Biochemist: This helical site on a DUF2508 domain-containing protein from Eubacteriaceae mixes greasy side chains with glutamates and a lysine. How can a minibinder cover the former while accommodating the charges?

Target: MKMTEYIQESNGIENRKKQWKEVLKTISKKTAEQLERERIRQEEKDFVQLINQAKEDWKNAQIYFEEVTDPDLIELAIYQMEAAKVFYMYLLKEAKRKGISA

Starting binder: SDDDAAEAAALDAEFVRLIREIGRPALAMDDDGDADGEDSPFAILRRLARTWRKLADDPEEKRRLLEKMRELLERLQQ

Computed backbone of the complex, before any changes:
Amino acid sequence: MKMTEYIQESNGIENRKKQWKEVLKTISKKTAEQLERERIRQEEKDFVQLINQAKEDWKNAQIYFEEVTDPDLIELAIYQMEAAKVFYMYLLKEAKRKGISA
Amino acid sequence: SDDDAAEAAALDAEFVRLIREIGRPALAMDDDGDADGEDSPFAILRRLARTWRKLADDPEEKRRLLEKMRELLERLQQ
């Protein structure tokens, strides 16, 4: 009396497992593609933020040079401006090589 | 002496004024070349600032350097 019910229940379970595996494969593939696109977008955003920070650092170094009154600190102010300009220009060159609009 | 301290402060103030006036237009120039070359605006400004520090006890040489800096500023404004 119970054997026939167990056999039908077992077959139904096996079909659901097969269907479930197909759903998981589809979800897993879509998730991986979505994560990769999000990773690339985040990397570009992070690089643009780095460029913006470097631009502000250069601007602030120029302001510091224009405001410094201690002659012993003037050489330092000049080095800071030079380093900030070189780094900013390097990042702009890297953005162009990477095809990032900044 | 109070007179010597006042003169030293006046020389320092003039140097700060001149290097600021020279630096702003010189650094605004677009230079695609090597910025660390011996004739670059940064190198010239660094040399001026370093020389001023080394002249701390020599007011005659400080005055001579200020005169040269005024000549440089005139050339930059042409």
């Amino acid at each position: 009396m119970k054997m026939t019910e167990y056999i039908q229940e077992s077959n139904g379970i096996e079909n659901r497992k097969k269907q479930w595996k197909e759903v998981l494969k589809t979800i897993s593939k879509k998730t991986a593609e979505q994560l990769e696109r999000e990773r690339i977008r985040q990397e570009e955003k992070d690089f643009v933020q780095l460029i913006n920070q470097a631009k502000e650092d250069w601007k602030n170094a120029q302001i510091y040079f224009e405001e410094v009154t201690d002659p012993d600190l003037i050489e330092l102010a000049i080095y800071q401006m030079e380093a900030a300009k070189v780094f900013y220009m390097y990042l702009l060159k890297e953005a162009k090589r990477k095809g990032i609009s900044a | 002496s109070d007179d010597d301290a006042a003169e030293a402060a006046a020389l320092d103030a003039e140097f700060v004024r001149l290097i600021r006036e020279i630096g702003r237009p010189a650094l605004a120039m677009d230079d695609d070349g090597d910025a660390d070359g011996e004739d670059s605006p940064f190198a010239i400004l660094r040399r001026l600032a370093r020389t001023w520090r080394k002249l701390a006890d020599d007011p005659e040489e400080k005055r001579r350097l200020l005169e040269k800096m005024r000549e440089l500023l005139e050339r930059l404004q042409q």

Structural biologist: We can compare mutated binders with the incumbent, the best design so far. All structures and binding effects here are model predictions, not laboratory measurements.

Biochemist: Take V16S with M29W. Binder Val16 rests against target Thr69, Pro71 and Ile74, while Met29 grazes target Lys85.

Structural biologist: Predicted affinity is lower, and the binder cannot be placed reliably. Serine may cover that patch poorly, though tryptophan could also contribute.

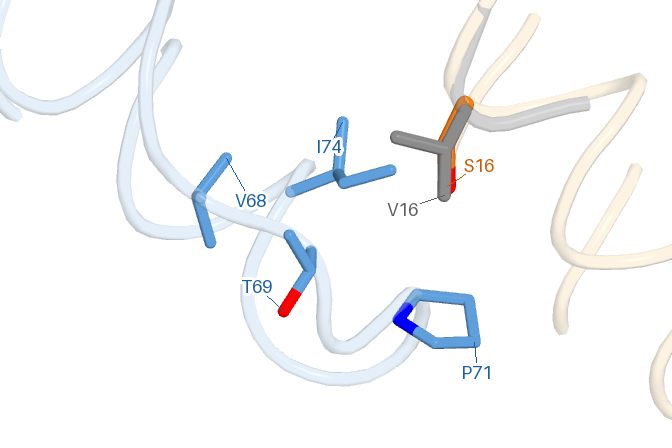
V16S near target Val68, Thr69, Pro71 and Ile74, with the old side chain gray, the new orange and the target blue. In every panel, a dashed line is a polar contact in that particular model; a bond that most other predictions lack is treated as absent in the text.

Biochemist: And V16W with R50H? Binder Arg50 salt-bridges target Glu75 and hydrogen-bonds to Tyr79.

Structural biologist: Predicted affinity drops, leaving the arrangement uncertain. Tryptophan may crowd valine's spot, and histidine lacks arginine's reach and dependable charge.

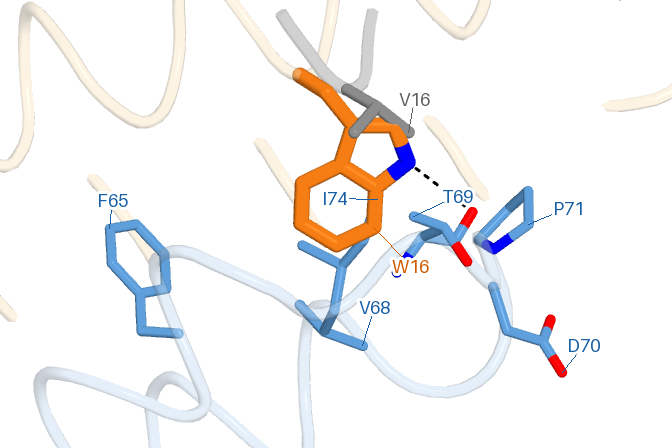
V16W near target Thr69, Pro71 and Ile74.

Biochemist: What about L27H and A35L? Leu27 touches target Met81; the binder's loop residue Ala35 has no stable partner.

Structural biologist: The pair lowers predicted affinity and yields no trustworthy complex. Polar histidine plausibly suits methionine less well.

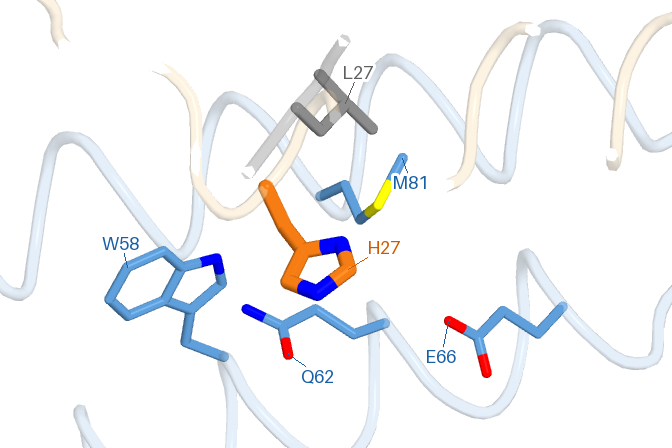
L27H beside target Met81.

Biochemist: F42M with A49P? In the binder's second helix, Phe42 lies against target Met81, Glu82 and Lys85, and Ala49 against Ile74 and Glu75.

Structural biologist: Predicted affinity is lower, with no dependable docking. Methionine gives up the flat ring, and proline probably disturbs the helix.

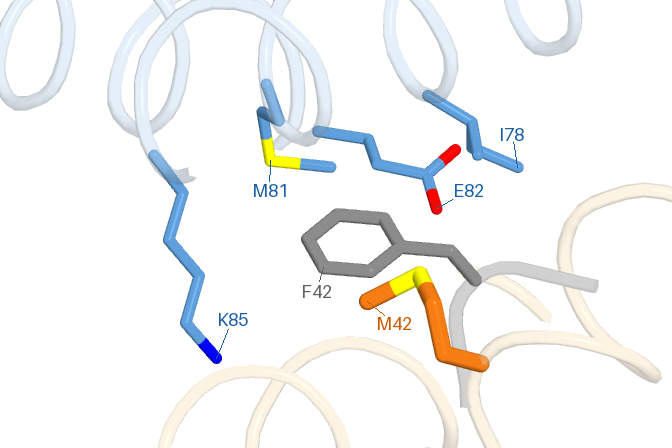
F42M near target Met81, Glu82 and Lys85.

Biochemist: Suppose F42K replaces that ring, alongside G23Y, where the binder's glycine skims target Phe65.

Structural biologist: Predicted affinity falls, and placement is doubtful. Lysine might repel target Lys85, or tyrosine might not fit.

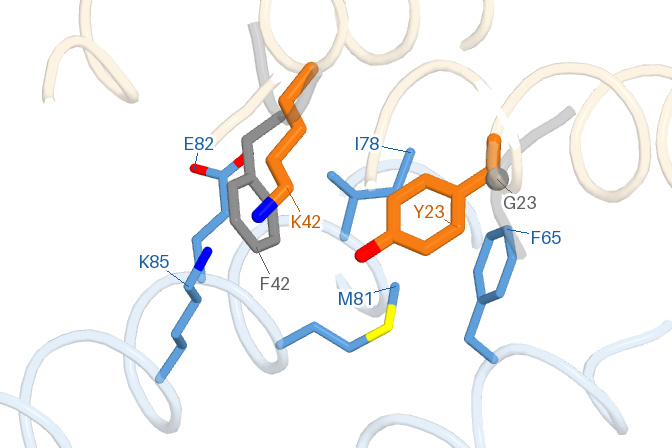
F42K and G23Y near target Phe65, Met81 and Lys85.

Biochemist: F42A with R53K? Binder Arg53 forms a salt bridge with target Glu75.

Structural biologist: This gives lower predicted affinity and no credible binding geometry. Lysine keeps the charge, so I suspect the missing ring, although no design removes it alone.

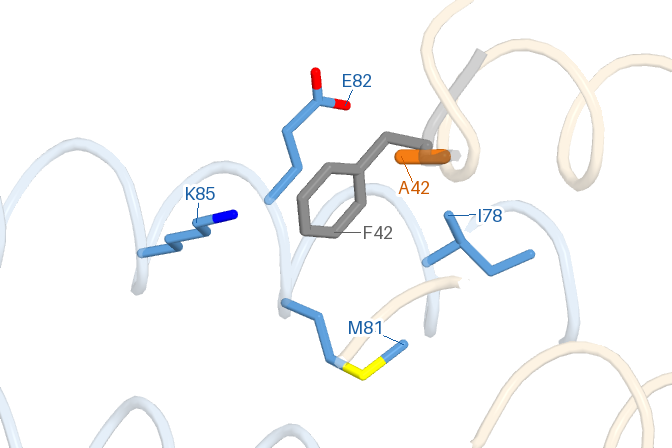
F42A near target Met81, Glu82 and Lys85.

Biochemist: I19L with R50L? Binder Ile19 meets target Ile74, and Arg50 engages Glu75 and Tyr79.

Structural biologist: Predicted affinity is lower, and the fit is unresolved. Leucine cannot make arginine's polar bonds, but altered shape at 19 might matter too.

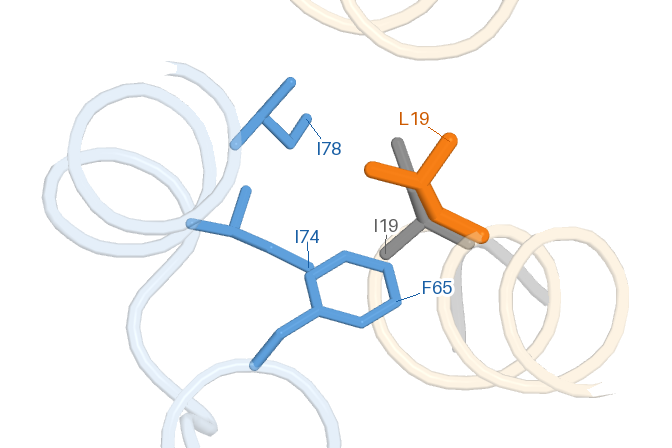
I19L near target Phe65, Ile74 and Ile78.

Biochemist: R20K with F42Y? Binder Arg20 hydrogen-bonds to the target backbone at Glu66 and Val68; Phe42 covers Met81, Glu82 and Lys85.

Structural biologist: Predicted affinity is higher, making this the incumbent. Lys20 keeps those bonds and adds packing against target Phe65 and Val68. Tyr42 retains the ring's contacts and hydrogen-bonds to target Trp58, though binder Arg50 loses its packing against Glu75. Either mutation could help by adding to what was already there.

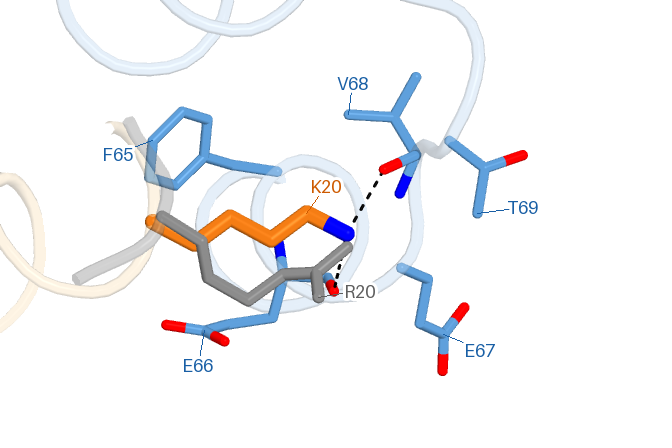
R20K near target Phe65, Glu66 and Val68.

Biochemist: From there, L27V and G33R? Leu27 contacts target Met81, and Gly33, in the binder's loop, brushes Lys85.

Structural biologist: Predicted affinity goes down. Val27 still reaches Met81 and Arg33 only skims Lys85, so the contacts explain little. Arginine might restrict the loop or repel the lysine.

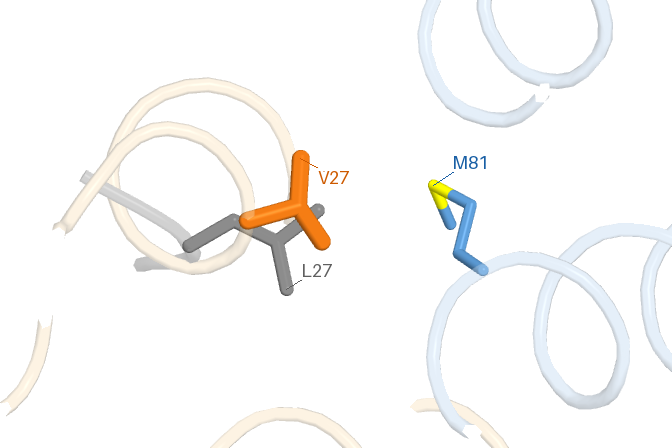
L27V beside target Met81.

Biochemist: D12Q with L45F? Binder Asp12 sits against target Pro71, and Leu45 against Ile78.

Structural biologist: Predicted affinity is far lower, and no convincing complex emerges. Phenylalanine may be too bulky against Ile78, but glutamine's part cannot be separated.

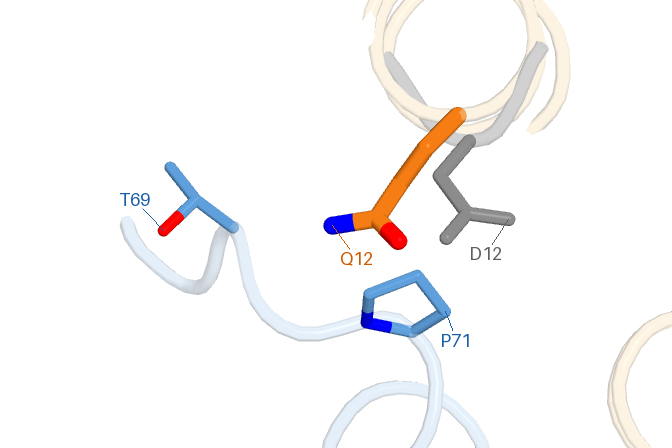
D12Q near target Thr69 and Pro71.

Biochemist: K20R with W52Y? Lys20 holds the target backbone and touches Phe65, Glu66 and Val68; binder Trp52 hardly reaches Pro71.

Structural biologist: The result is lower predicted affinity. Tyr52 settles against Pro71. Arg20 keeps the backbone bonds and adds Glu67, but loses packing with Phe65 and Val68, perhaps the more valuable contacts.

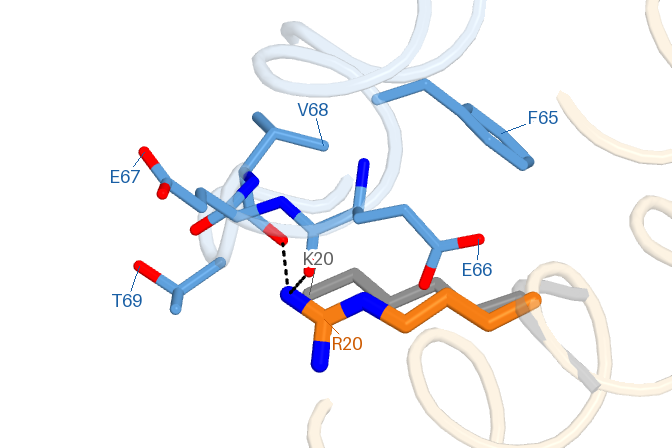
K20R near target Phe65, Glu66, Glu67 and Val68.

Biochemist: R24M and L45H? Binder Arg24 pairs with target Glu66, and Leu45 leans on Ile78.

Structural biologist: Predicted affinity is about the same, so the incumbent stays. Met24 meets Phe65 and Glu66, while His45 scarcely reaches Ile78. Binder Leu27 gains Phe65 and Ile78, and Met29's backbone bonds to target Lys85. These gains may offset losses that include binder Asp30's bridge to Lys85 and Tyr42's bond to Trp58.

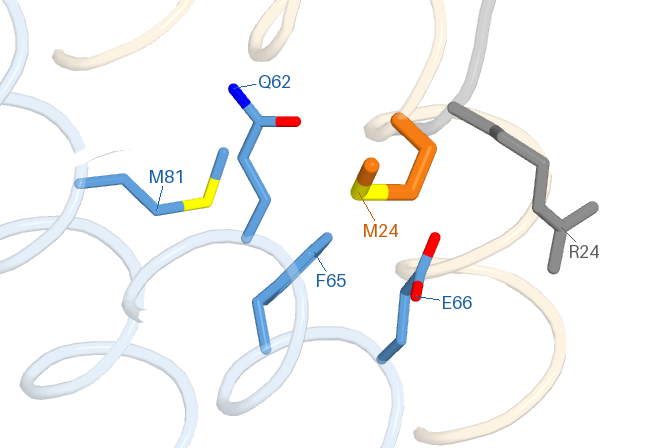
R24M near target Phe65 and Glu66.

Biochemist: D36E with R46E? Asp36, in the binder's loop, has no lasting contact. Arg46 lies on target Ile78 and Tyr79 and salt-bridges Glu82.

Structural biologist: Predicted affinity is higher, and both mutations carry forward. Glu36 stays unengaged, and Glu46 keeps the packing but puts like charge near Glu82. Binder Ala35 gains a backbone bond to target Lys85, while Arg50 loses its bonds to Glu75 and Tyr79, and Ala49 leaves Ile74. These contacts do not readily explain the gain.

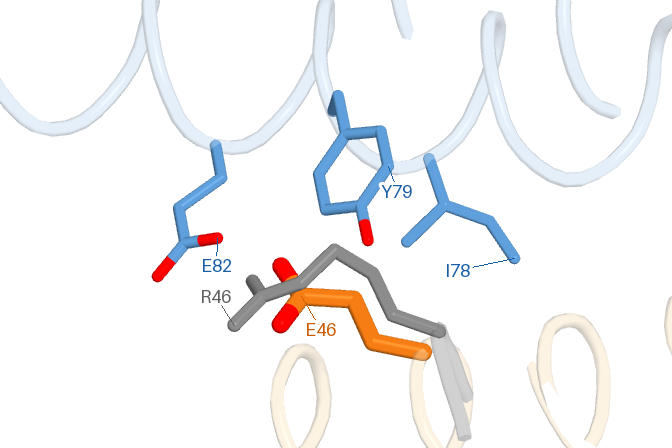
R46E near target Ile78, Tyr79 and Glu82.

Biochemist: V16S with E46V? Val16 now touches target Pro71 and Ile74, and Glu46 lies on Ile78 and Tyr79, near Glu82.

Structural biologist: Predicted affinity declines. Val46 keeps the packing without the like charge, binder Arg50 regains Glu75, and Lys20 and Tyr42 pick up target Phe65 and Ile78, respectively. Ser16, however, only grazes its patch, making lost hydrophobic cover the likelier cause.

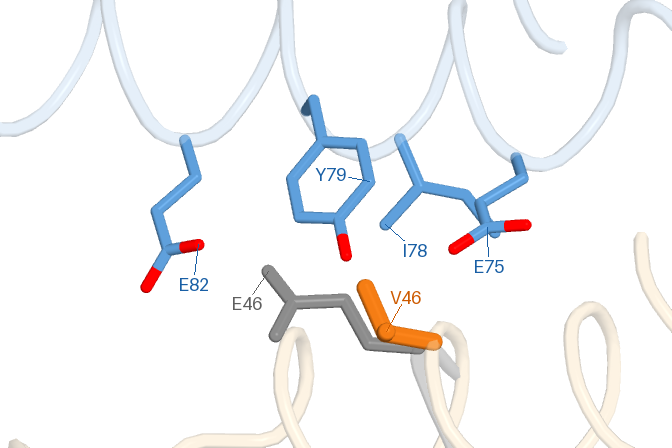
E46V near target Ile78, Tyr79 and Glu82.

Biochemist: F15Y with A26L? In the binder's first helix, Phe15 contacts target Ile74, while Ala26 has no regular target partner.

Structural biologist: This has higher predicted affinity and becomes the incumbent. Tyr15 spans Pro71 and Ile74, and aromatic rings often stack well on proline. Leu26 makes no persistent target contact, but could help indirectly.

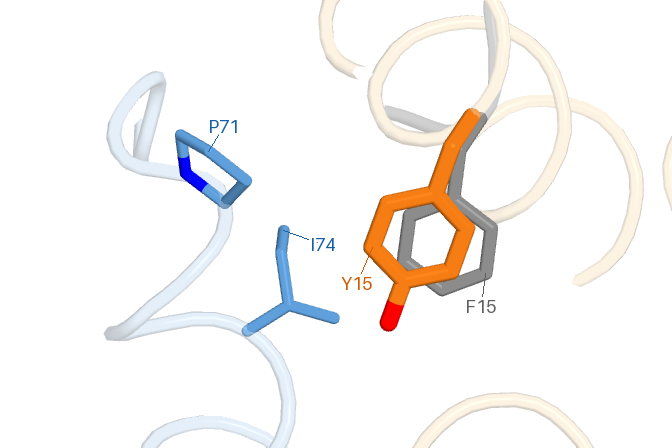
F15Y near target Pro71 and Ile74.

Biochemist: D39N with W52Y? Neither binder residue consistently touches the target now.

Structural biologist: Predicted affinity is essentially unchanged, and the incumbent stands. Both replacements remain unengaged, which probably explains it.

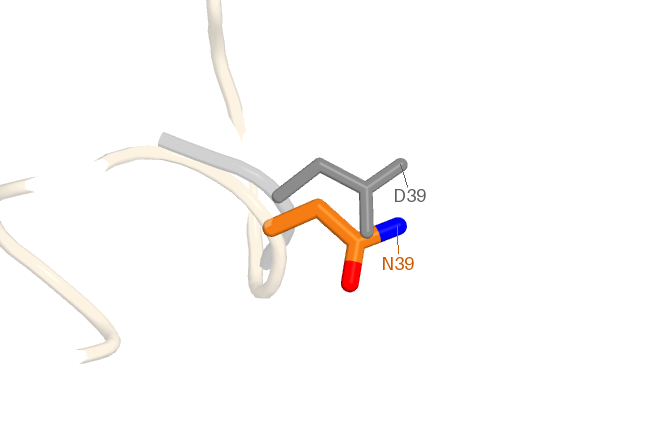
D39N, with no target residue close enough to draw.

Biochemist: And W52Y with L27F, where binder Leu27 now touches target Phe65 and Met81?

Structural biologist: Predicted affinity holds about level, so neither is kept. Phe27 retains only Met81, while binder Lys20 picks up Phe65, possibly compensating. Tyr52 again stays clear. Its apparent neutrality hints that arginine caused the earlier drop with K20R, though the incumbent differed.

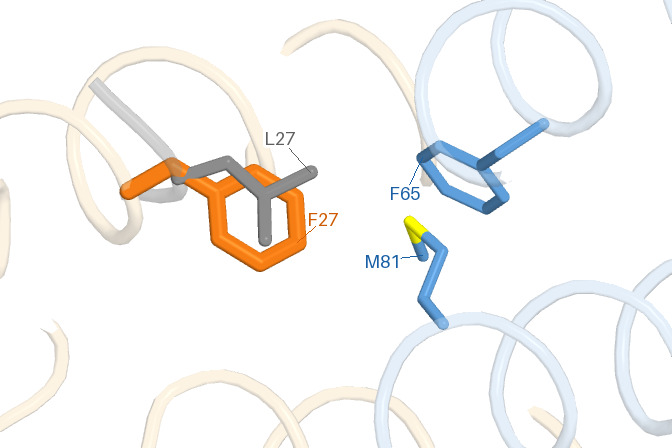
L27F near target Phe65 and Met81.

Biochemist: V16F with G33Y? Val16 covers target Thr69, Pro71 and Ile74, and Gly33's backbone hydrogen-bonds to Lys85.

Structural biologist: Predicted affinity is much lower, with no reliable placement. A ring at 16 may be too large, as with tryptophan, or the loop may need glycine's flexibility.

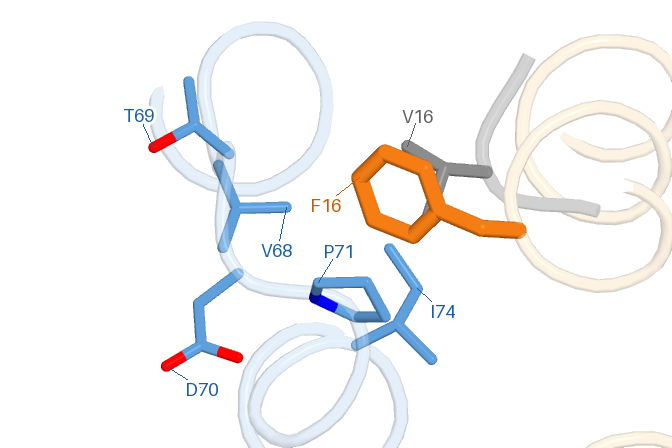
V16F near target Thr69, Pro71 and Ile74.

Biochemist: Which design comes out best overall?

Structural biologist: The one carrying F15Y, R20K, A26L, D36E, F42Y and R46E. Its predicted affinity is far higher than the starting binder's, and its interface is modelled with confidence.

Final binder: SDDDAAEAAALDAEYVRLIKEIGRPLLAMDDDGDAEGEDSPYAILERLARTWRKLADDPEEKRRLLEKMRELLERLQQ

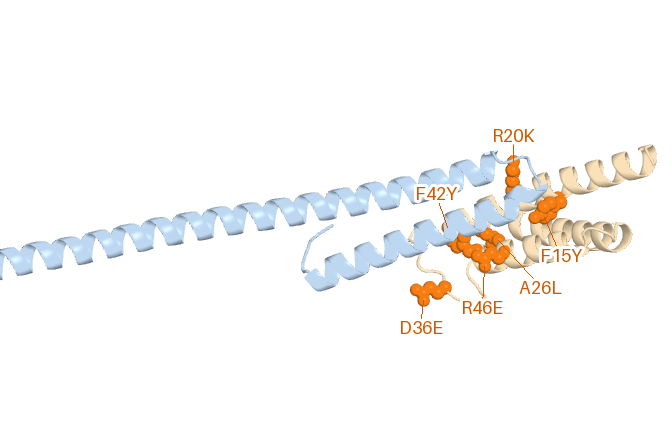
The final complex, with the target pale blue, the binder pale orange and mutated side chains as orange spheres.

Biochemist: So what does this target want?

Structural biologist: The predictions favor hydrophobic cover edged with polar bonds. Around target Pro71 and Ile74, that means binder Tyr15, a compact valine at 16 and Ile19. Binder Leu27, or phenylalanine, covers Met81, and Leu45 covers Ile78. Position 42 suits an aromatic ring, with tyrosine also bonding to Trp58.

At the edges, binder Lys20 holds the target backbone at Glu66 and Val68, and Arg53 pairs with Glu75. Binder Asp30 and the backbone of Gly33 and Ala35 engage Lys85. Not every target glutamate needs a positive partner, since binder Glu46 is tolerated near Glu82.

The predictions disfavor serine or large rings at 16, losing the ring at 42, bulk at 33 and proline in the second helix, and warrant caution with phenylalanine at 45. Since every mutation comes with a partner, each preference remains an inference.